Side-chain swaps in an antibody against ribonuclease P protein

The starting design is an antibody Fv modelled against the ribonuclease P protein component from Actinomycetes. All structures and binding changes here are computed predictions, unconfirmed by measurement.

Target: MLPRDHRLRDSDSFRRAGRGRRAGSRTLVVHLSTPDAAGPARVGFVVSKAVGNAVARNSVKRRLRHLAREQLDTLPGAAVLVVRALPAAAGAPSAELRSDLERCLQRVMV

Starting design: VH: EVQLVQSGAEVKKPGESLKISCKGSGYYFTNYPLGWVRQMPGKGLEWMGIIFPAGLKTRYSPSFQGQVTISADKSITTAYLQWSSLKASDTAMYYCARLLQLPQKDRRELWGQGTLVTVSS VL: DIVMTQTPLSSPVTLGQPASISCRSSQSYNGDLGKLLLSWLQQRPGQPPRLLIYEASKRASGVPDRFSGSGAGTDFTLKISRVEAEDVGVYYCMQRTKFSYTFGGGTKVEIK

Modelled complex:
């Protein structure tokens, strides 16, 4: 679970992240923007209908929230991170999701 | 002006404590990790550890874990490197550095000017 | 963890001639990630290090085009096409891991 002050909530921040740095993988895409401001990093998730039914989407979202929490202390301050699940995420083991997330984060944080 | 300014040179005796500083200016201090690098006389660069100022989280090189303390004070945008008991082998130049790690807007790697620490009887 | 091996340790070079410095990482990364995490630093005598090359091949601001970087996987190279007197110093490769940085042992470039 993500702490409340690390949850992305507003639509404007989702849109700003979409204009930021992007990295993709087989199971997911990340977008990272770093507003010129102080504050905690915030993380949001996008899981489209292409991933599956509501049960599948909620399962993927919950797994990605857990994995993103493991990365929180390495995000820049004020960072806005959006993690978008691709259809392959539904069938992927958690080890692959973790590896894809870590690789994508390293690419956007270079 | 975006810069890292370190505290001045130190001459100390073995067993004394020491805390040196690195002040970041001209940027959002909490947005970037800041690292410490040792260079012993005539030797290469050694990574000591890093601090993530937003949450004040630290990660140390195994060689330096338990040997030094890295900290920061966000209110004055300053990071610190601290020894509780100096050894002669701590004689070295110490650099702080803001290493390349996003954001896209400011990708500049910054190095402090260095703080020479001399530990001798 | 990661070991960065630089060769040569010393590179005496005639003014105007090329120099080539190799860096080998003990850890391989998937895809081009190793390249993205690889930098080259220059340290002139009595000065702090400065960034020359990032992402293995991209020149930092203000770095002359006689400096070029290449490589992928675990093997990376810094080349100086025509060494000038101001290029004297020690060159380091550096690779970022998850929470740490590793430096190569350094290569001293000097005019012979």
């Amino acid at each position: 679970m993500l702490p409340r002050d690390h949850r992305l909530r507003d639509s404007d921040s989702f849109r700003r992240a979409g204009r930021g740095r992007r990295a993709g993988s087989r199971t997911l895409v990340v977008h990272l923007s770093t507003p010129d401001a102080a504050g905690p990093a915030r993380v949001g998730f996008v899981v489209s209908k292409a991933v599956g039914n509501a049960v599948a989407r909620n399962s993927v979202k919950r797994r990605l929230r857990h994995l993103a929490r493991e990365q929180l202390d390495t995000l820049p301050g004020a960072a806005v991170l959006v993690v978008r699940a691709l259809p392959a995420a539904a069938g992927a083991p958690s080890a692959e999701l973790r590896s894809d997330l870590e690789r994508c984060l390293q690419r956007v944080m270079v | 002006e975006v810069q890292l300014v370190q505290s001045g040179a130190e001459v100390k005796k073995p067993g004394e404590s020491l805390k040196i500083s690195c002040k970041g200016s001209g940027y959002y201090f909490t947005n970037y990790p800041l690292g410490w690098v040792r260079q012993m006389p005539g030797k290469g660069l050694e990574w000591m550890g890093i601090i993530f100022p937003a949450g004040l989280k630290t990660r140390y090189s195994p060689s330096f874990q338990g040997q030094v303390t890295i900290s920061a004070d966000k209110s004055i945008t300053t990071a610190y490197l601290q020894w509780s008991s100096l050894k002669a082998s701590d004689t070295a130049m110490y650099y702080c550095a803001r290493l390349l790690q996003l954001p896209q807007k400011d990708r500049r790697e910054l190095w402090g000017q260095g703080t020479l620490v001399t530990v001798s009887s | 963890d990661i070991v960065m091996t630089q060769t040569p340790l010393s590179s005496p070079v005639t003014l105007g001639q090329p120099a080539s410095i190799s860096c080998r990482s003990s850890q391989s990364y998937n895809g081009d990630l190793g390249k993205l995490l690889l930098s080259w630093l220059q340290q002139r005598p009595g000065q702090p290090p400065r960034l020359l090359i990032y992402e293995a091949s991209k020149r930092a601001s203000g770095v002359p085009d006689r400096f070029s970087g290449s490589g992928a996987g675990t093997d990376f190279t810094l080349k100086i096409s025509r060494v000038e007197a101001e290029d004297v110093g020690v060159y380091y490769c550096m690779q970022r891991t998850k929470f740490s940085y590793t430096f190569g042992g350094g290569t001293k470039v000097e005019i012979k």

Numbering runs sequentially along each chain. Heavy-chain Tyr28, Thr30 and Asn31 meet the target loops around Ala37 and Gly77, while CDR-H2 covers target Asp73 and Thr74. In CDR-H3, Leu102 rests on target Leu32 and Met109, and heavy-chain Arg107 lies near the similarly charged target Arg21. Light-chain Asp32, Glu55 and Lys98 form salt bridges with target Arg107, Arg21 and Glu102, respectively. This design is the current lead until a variant outranks it.

1. Computationally, the variant carrying heavy-chain Tyr28 to Lys and Pro103 to Ser binds less well than the current lead. Tyr28 in CDR-H1 lies against target Asp36 and Ala37, while Pro103 in CDR-H3 grazes target Thr34. Lysine may be a poor substitute for a flat ring, but the variant has no reliable pose to show this.

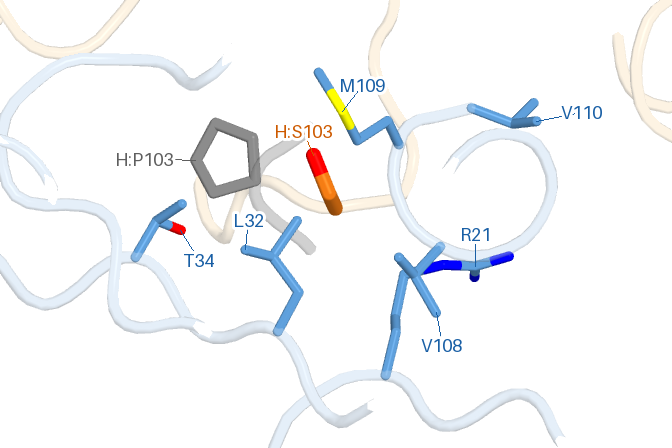
Heavy-chain Pro103 to Ser, with the old side chain gray, the new one orange, and target residues including Thr34 and Met109 blue. In every panel, a dashed line is a polar contact in that particular model; the text goes by what most predictions agree on, which may be fewer bonds.

2. With heavy-chain Tyr28 to Val and light-chain Leu33 to Tyr, predicted binding is weaker than the current lead's. Leu33 in CDR-L1 sits against helical target residues Gln106 and Arg107. The new placement is uncertain: tyrosine could crowd that helix, or valine could fall short of the loop that Tyr28 covers.

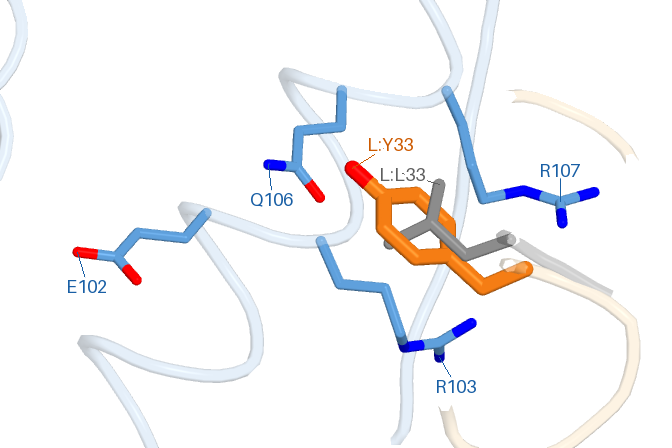
Light-chain Leu33 to Tyr, overlaid on the earlier pose beside target Gln106 and Arg107.

3. In the variant with light-chain Leu36 to Trp and Phe99 to His, modelled recognition of the target is poorer. Leu36 in CDR-L1 contacts target Arg107 and Val110, and Phe99 in CDR-L3 contacts target Thr74. Without a dependable structure, tryptophan's bulk and histidine's polarity both remain possible causes.

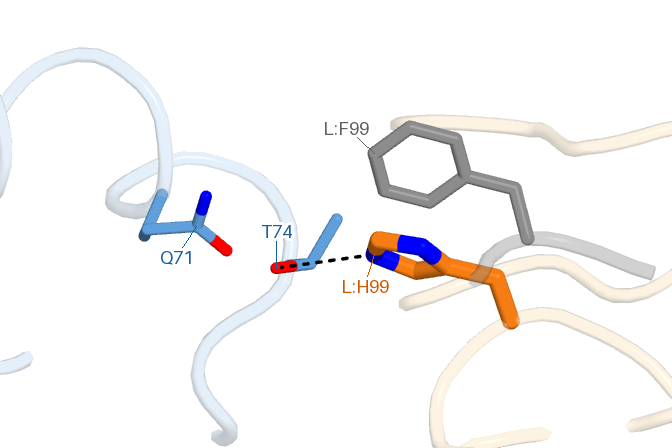
Light-chain Phe99 to His near target Gln71 and Thr74.

4. Checked in silico, heavy-chain Phe52 to His and Lys105 to Arg with light-chain Asp32 to Asn look like a downgrade. Phe52 in CDR-H2 leans on target Thr74, while Lys105 has no stable partner. The new contacts are unresolved, but neutral asparagine cannot keep the salt bridge to target Arg107.

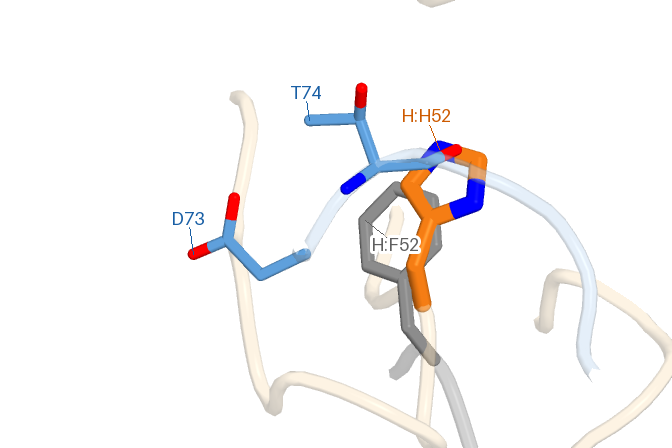
Heavy-chain Phe52 to His near target Asp73 and Thr74.

5. The binder carrying heavy-chain Phe52 to Lys and Leu102 to Glu compares unfavorably with the current lead in computed binding. Both swaps put charges where hydrophobic side chains meet target Thr74, Leu32 and Met109. Burying charge is usually costly, a plausible explanation although no trustworthy pose emerges.

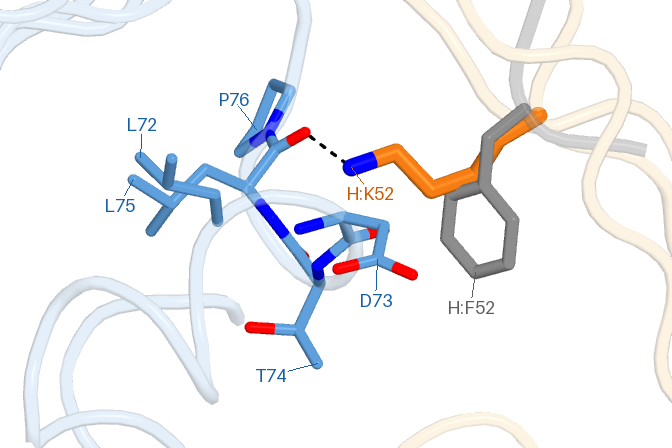
Heavy-chain Phe52 to Lys beside target Asp73, Thr74 and Pro76.

6. Heavy-chain Thr30 to Val and Asn31 to Tyr, plus light-chain Leu36 to Thr, give a variant predicted to bind more weakly. In the current lead, Thr30 hydrogen-bonds backbone to backbone with target Gly77, and Asn31 bonds to the backbone of target Ala37. Tyrosine may break the latter bond, and threonine offers less nonpolar surface than Leu36, but the variant's geometry is unclear.

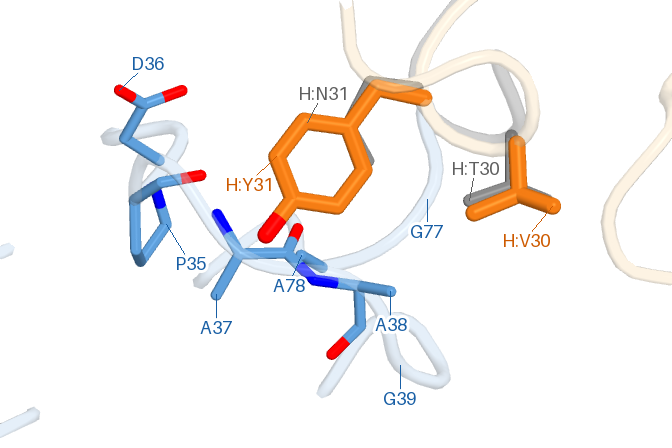
Heavy-chain Asn31 to Tyr and Thr30 to Val, overlaid on the earlier pose near target Ala37 and Gly77.

7. In the variant with heavy-chain Pro103 to Ala and Gln104 to His, predicted recognition is far better. Both old residues only skim the target. Ala103 now makes backbone hydrogen bonds with target Thr34 and Val110 and rests on Met109, while His104 lies against target Thr34 and Pro76. Heavy-chain Leu102 gains a backbone bond to target Val110, and both it and light-chain Leu37 press against that valine.

Replacing proline frees a backbone NH and may let CDR-H3 settle closer, though neither swap is tested alone. The like-charge pairing at target Arg21 disappears, as do the salt bridges from light-chain Glu55 and Lys98. This variant becomes the current lead.

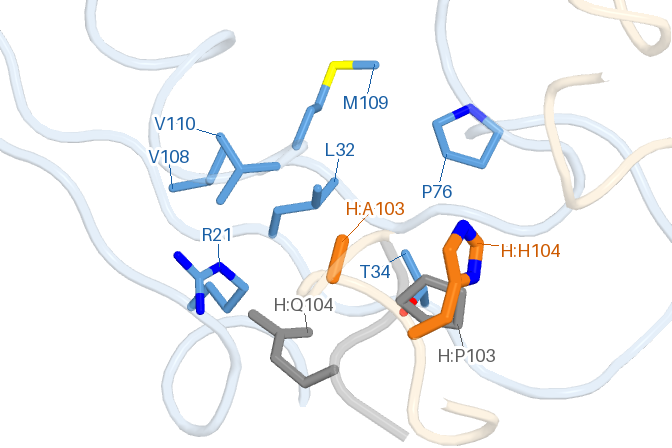
Heavy-chain Pro103 to Ala and Gln104 to His among target Thr34, Pro76, Met109 and Val110.

8. In silico, heavy-chain Tyr28 to Val and Arg59 to His with light-chain Arg96 to Met look like a large downgrade. Tyr28 now spans target Asp36, Ala37 and Ala38, whereas Arg59 has no lasting contact and Arg96 just brushes target Val110. Losing the ring is a reasonable suspect, though the variant cannot be placed reliably.

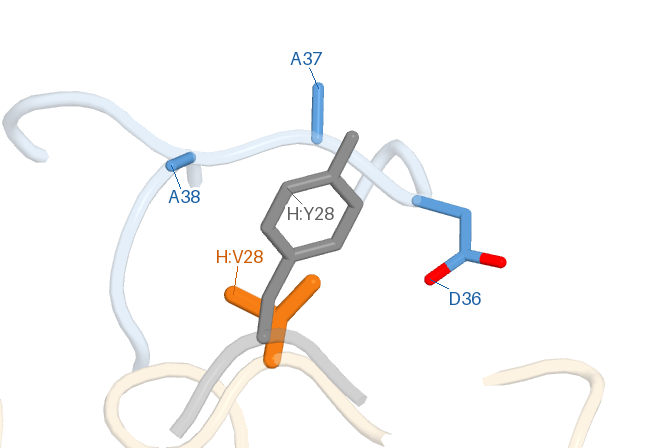
Heavy-chain Tyr28 to Val beside target Asp36, Ala37 and Ala38.

9. Computationally, the binder carrying heavy-chain Gly55 to His, Arg59 to Gln and Leu102 to Ile binds far less well than the current lead. Positions 55 and 59 offer little contact before or after. Ile102 meets target Met109 but gives up leucine's packing and backbone bond with Val110. The bond from heavy-chain Ala103 to target Thr34 and the light-chain Asp32 salt bridge also vanish. Isoleucine branches close to the backbone, which may distort the loop.

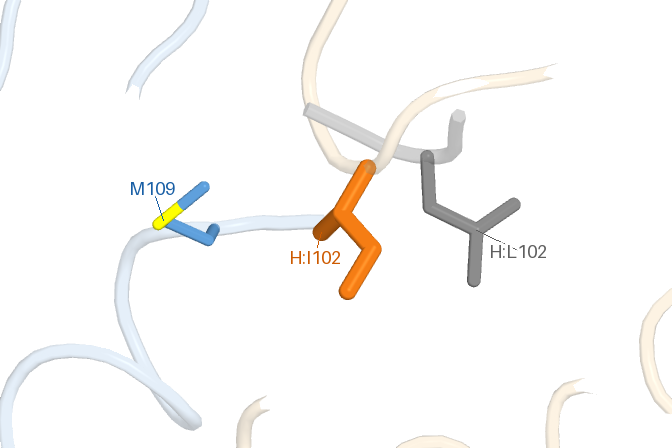
Heavy-chain Leu102 to Ile near target Met109, with the old binder overlaid on the new pose.

10. Against the current lead, the variant with heavy-chain Ala103 to His and light-chain Arg96 to Phe is expected to bind much more weakly. His103 loses alanine's backbone bonds and merely grazes target Arg21 and Thr34, while position 96 stays marginal. Heavy-chain Leu102 lets go of target Val110, and heavy-chain His104 of target Thr34, suggesting that the larger residue displaces its neighbors.

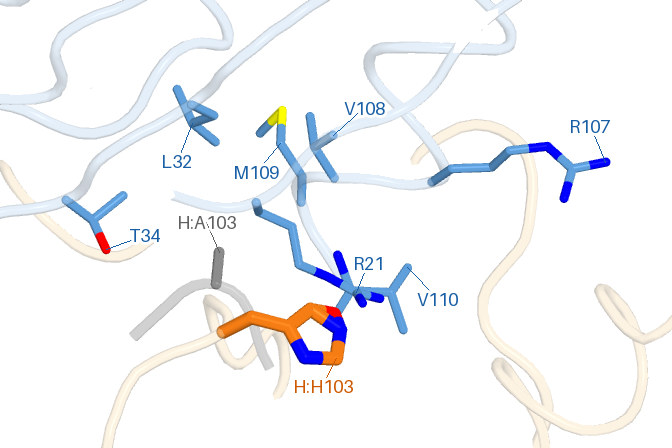
Heavy-chain Ala103 to His among target Arg21, Thr34 and Val110.

11. With heavy-chain Lys105 to Pro and light-chain Asn30 to Asp and Phe99 to Tyr, modelled recognition is better. Tyr99 settles against target Thr74, which Phe99 by now scarcely reaches. Pro105 lightly touches target Thr34 and Asp36 and may stiffen CDR-H3. Asp30, like the asparagine, only brushes target Arg107, but adds a complementary charge. Their contributions cannot be separated, and all three pass into the current lead.

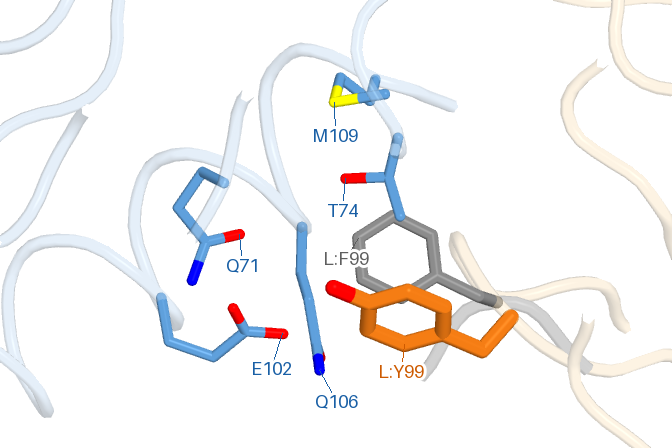
Light-chain Phe99 to Tyr near target Gln71 and Thr74.

12. Checked computationally, heavy-chain Tyr28 to Lys with light-chain Arg96 to Ala looks like a severe downgrade. Tyr28 covers target Asp36 through Ala38, while Arg96 skims target Met109 and Val110. No convincing pose results. Lost ring packing may again matter, although Arg96 could also support the antibody's own loops.

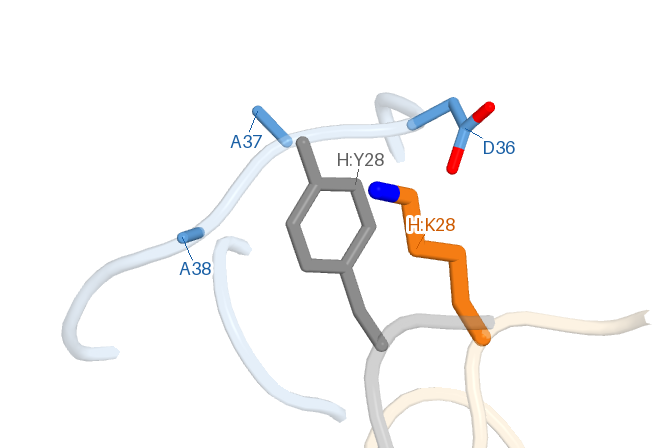
Heavy-chain Tyr28 to Lys beside target Asp36, Ala37 and Ala38.

13. The binder carrying heavy-chain Pro53 to Thr and light-chain Tyr101 to Ser compares favorably with the current lead in predicted binding. Neither position, in CDR-H2 and CDR-L3 respectively, holds a steady contact before or after. Light-chain Tyr99 gains a hydrogen bond to target Gln71, so the benefit is probably indirect. Both swaps are carried forward.

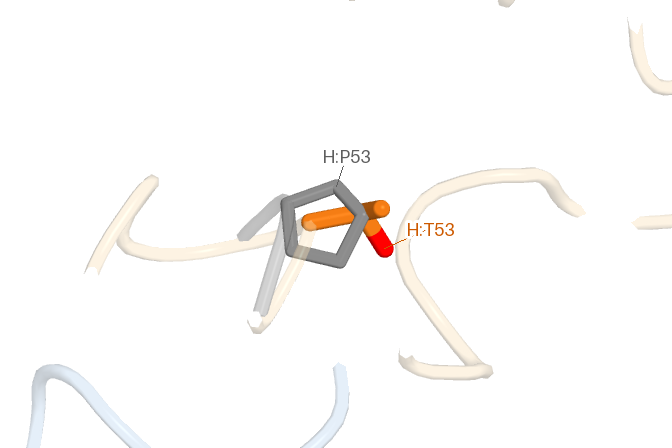
Heavy-chain Pro53 to Thr, with no target residue close enough to draw.

14. Heavy-chain Lys57 to Asn, Leu100 to Ala and Ala103 to Tyr yield weaker predicted binding than the current lead. Asn57 adds a hydrogen bond to target Asp73, and Ala100 loses a faint touch on target Val110. Tyr103 spreads over target Arg21, Leu32, Thr34, Pro76, Met109 and Val110 but forfeits the backbone bond to Thr34. Heavy-chain His104 leaves target Pro76, and light-chain Lys98 and Tyr99 lose their bonds to target Gln71. The broader packing apparently fails to repay these losses.

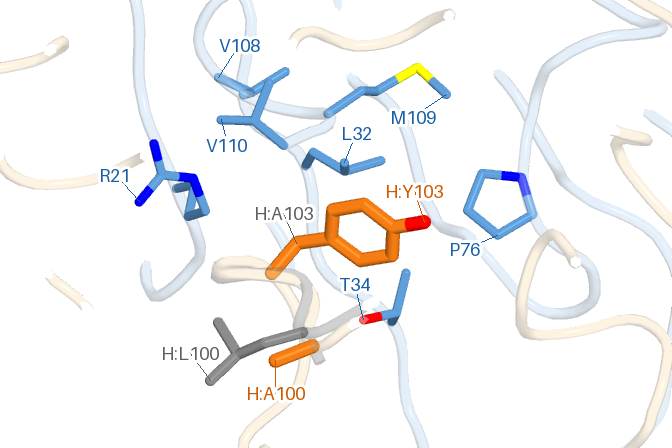
Heavy-chain Ala103 to Tyr and Leu100 to Ala among target Thr34, Pro76 and Val110.

15. In the variant with heavy-chain Phe52 to Leu and light-chain Tyr99 to Leu, computed recognition is poorer. Leu52 still rests on target Thr74, but Leu99 keeps neither tyrosine's packing there nor its bond to target Gln71. Light-chain Lys98 loses its bonds to both residues, and heavy-chain Lys57 slips off target Thr74. This points toward position 99, without isolating it.

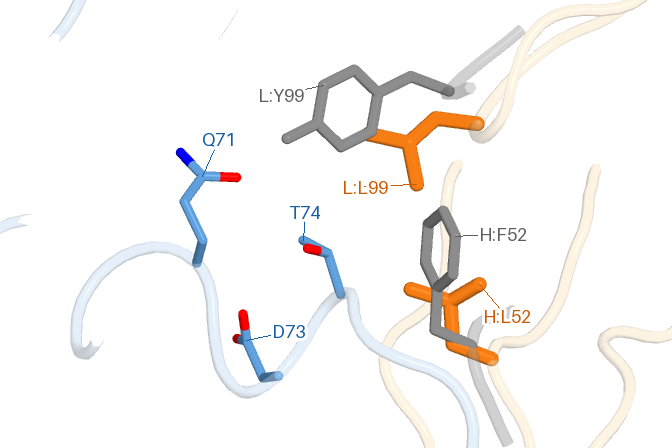
Heavy-chain Phe52 to Leu and light-chain Tyr99 to Leu around target Gln71, Asp73 and Thr74.

16. In silico, heavy-chain Asn31 to Tyr with Ala54 to Ile looks like a major downgrade. Asn31 bonds to the backbone of target Ala37 and lies against Gly77, while Ala54 skirts target Leu75 through Gly77. Larger side chains may not fit beside these loops, though the pose is too uncertain to confirm it.

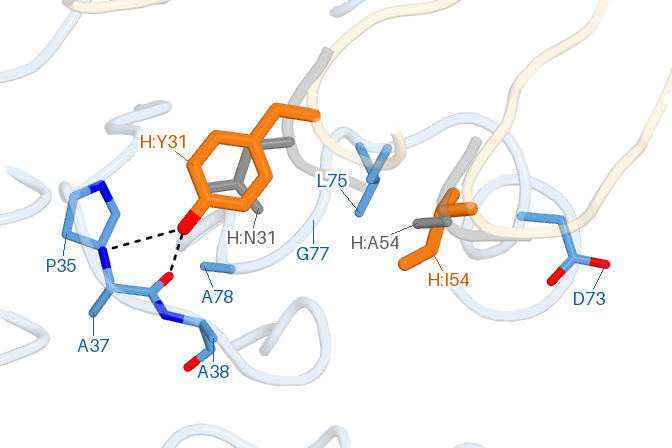
Heavy-chain Asn31 to Tyr and Ala54 to Ile near target Ala37, Leu75 and Gly77.

The best design is variant 13, predicted to bind far better than the start, with a confidently modelled interface. It carries heavy-chain Thr53, Ala103, His104 and Pro105, and light-chain Asp30, Tyr99 and Ser101.

Final design: VH: EVQLVQSGAEVKKPGESLKISCKGSGYYFTNYPLGWVRQMPGKGLEWMGIIFTAGLKTRYSPSFQGQVTISADKSITTAYLQWSSLKASDTAMYYCARLLQLAHPDRRELWGQGTLVTVSS VL: DIVMTQTPLSSPVTLGQPASISCRSSQSYDGDLGKLLLSWLQQRPGQPPRLLIYEASKRASGVPDRFSGSGAGTDFTLKISRVEAEDVGVYYCMQRTKYSSTFGGGTKVEIK

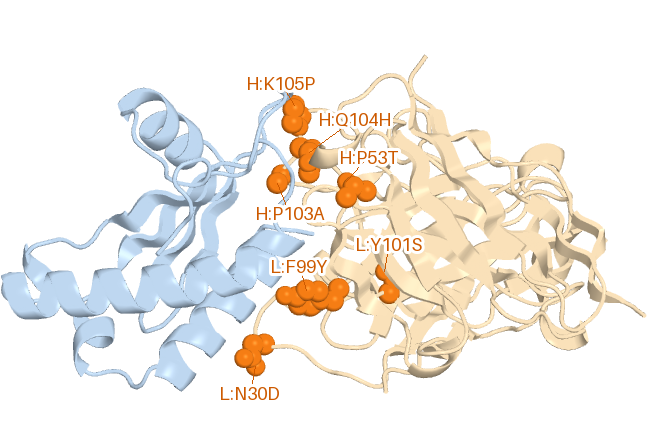
The final complex, with the target pale blue, the binder pale orange, and side chains that differ from the start as orange spheres.

The predictions favor a CDR-H3 whose backbone can hydrogen-bond to target Thr34 and Val110, with leucine at heavy-chain 102, compact alanine at 103 and histidine at 104. They favor aromatic heavy-chain Tyr28 and small, polar Asn31 at the target's Ala37 loop, and hydrophobic heavy-chain Phe52 on target Thr74. On the light chain, Lys98 and Tyr99 supply hydrogen bonds to target Gln71, acidic Asp32 pairs with target Arg107, and Leu33, Leu36 and Leu37 cover the target's Arg107 and Val110 patch.

Because the swaps come in groups, the warnings are inferences. The predictions disfavor proline or large rings at heavy-chain 103, charge or branching near the backbone at 102, and bulk at 31. They also disfavor polar replacements for heavy-chain Phe52 and giving up the tyrosines at heavy-chain 28 and light-chain 99.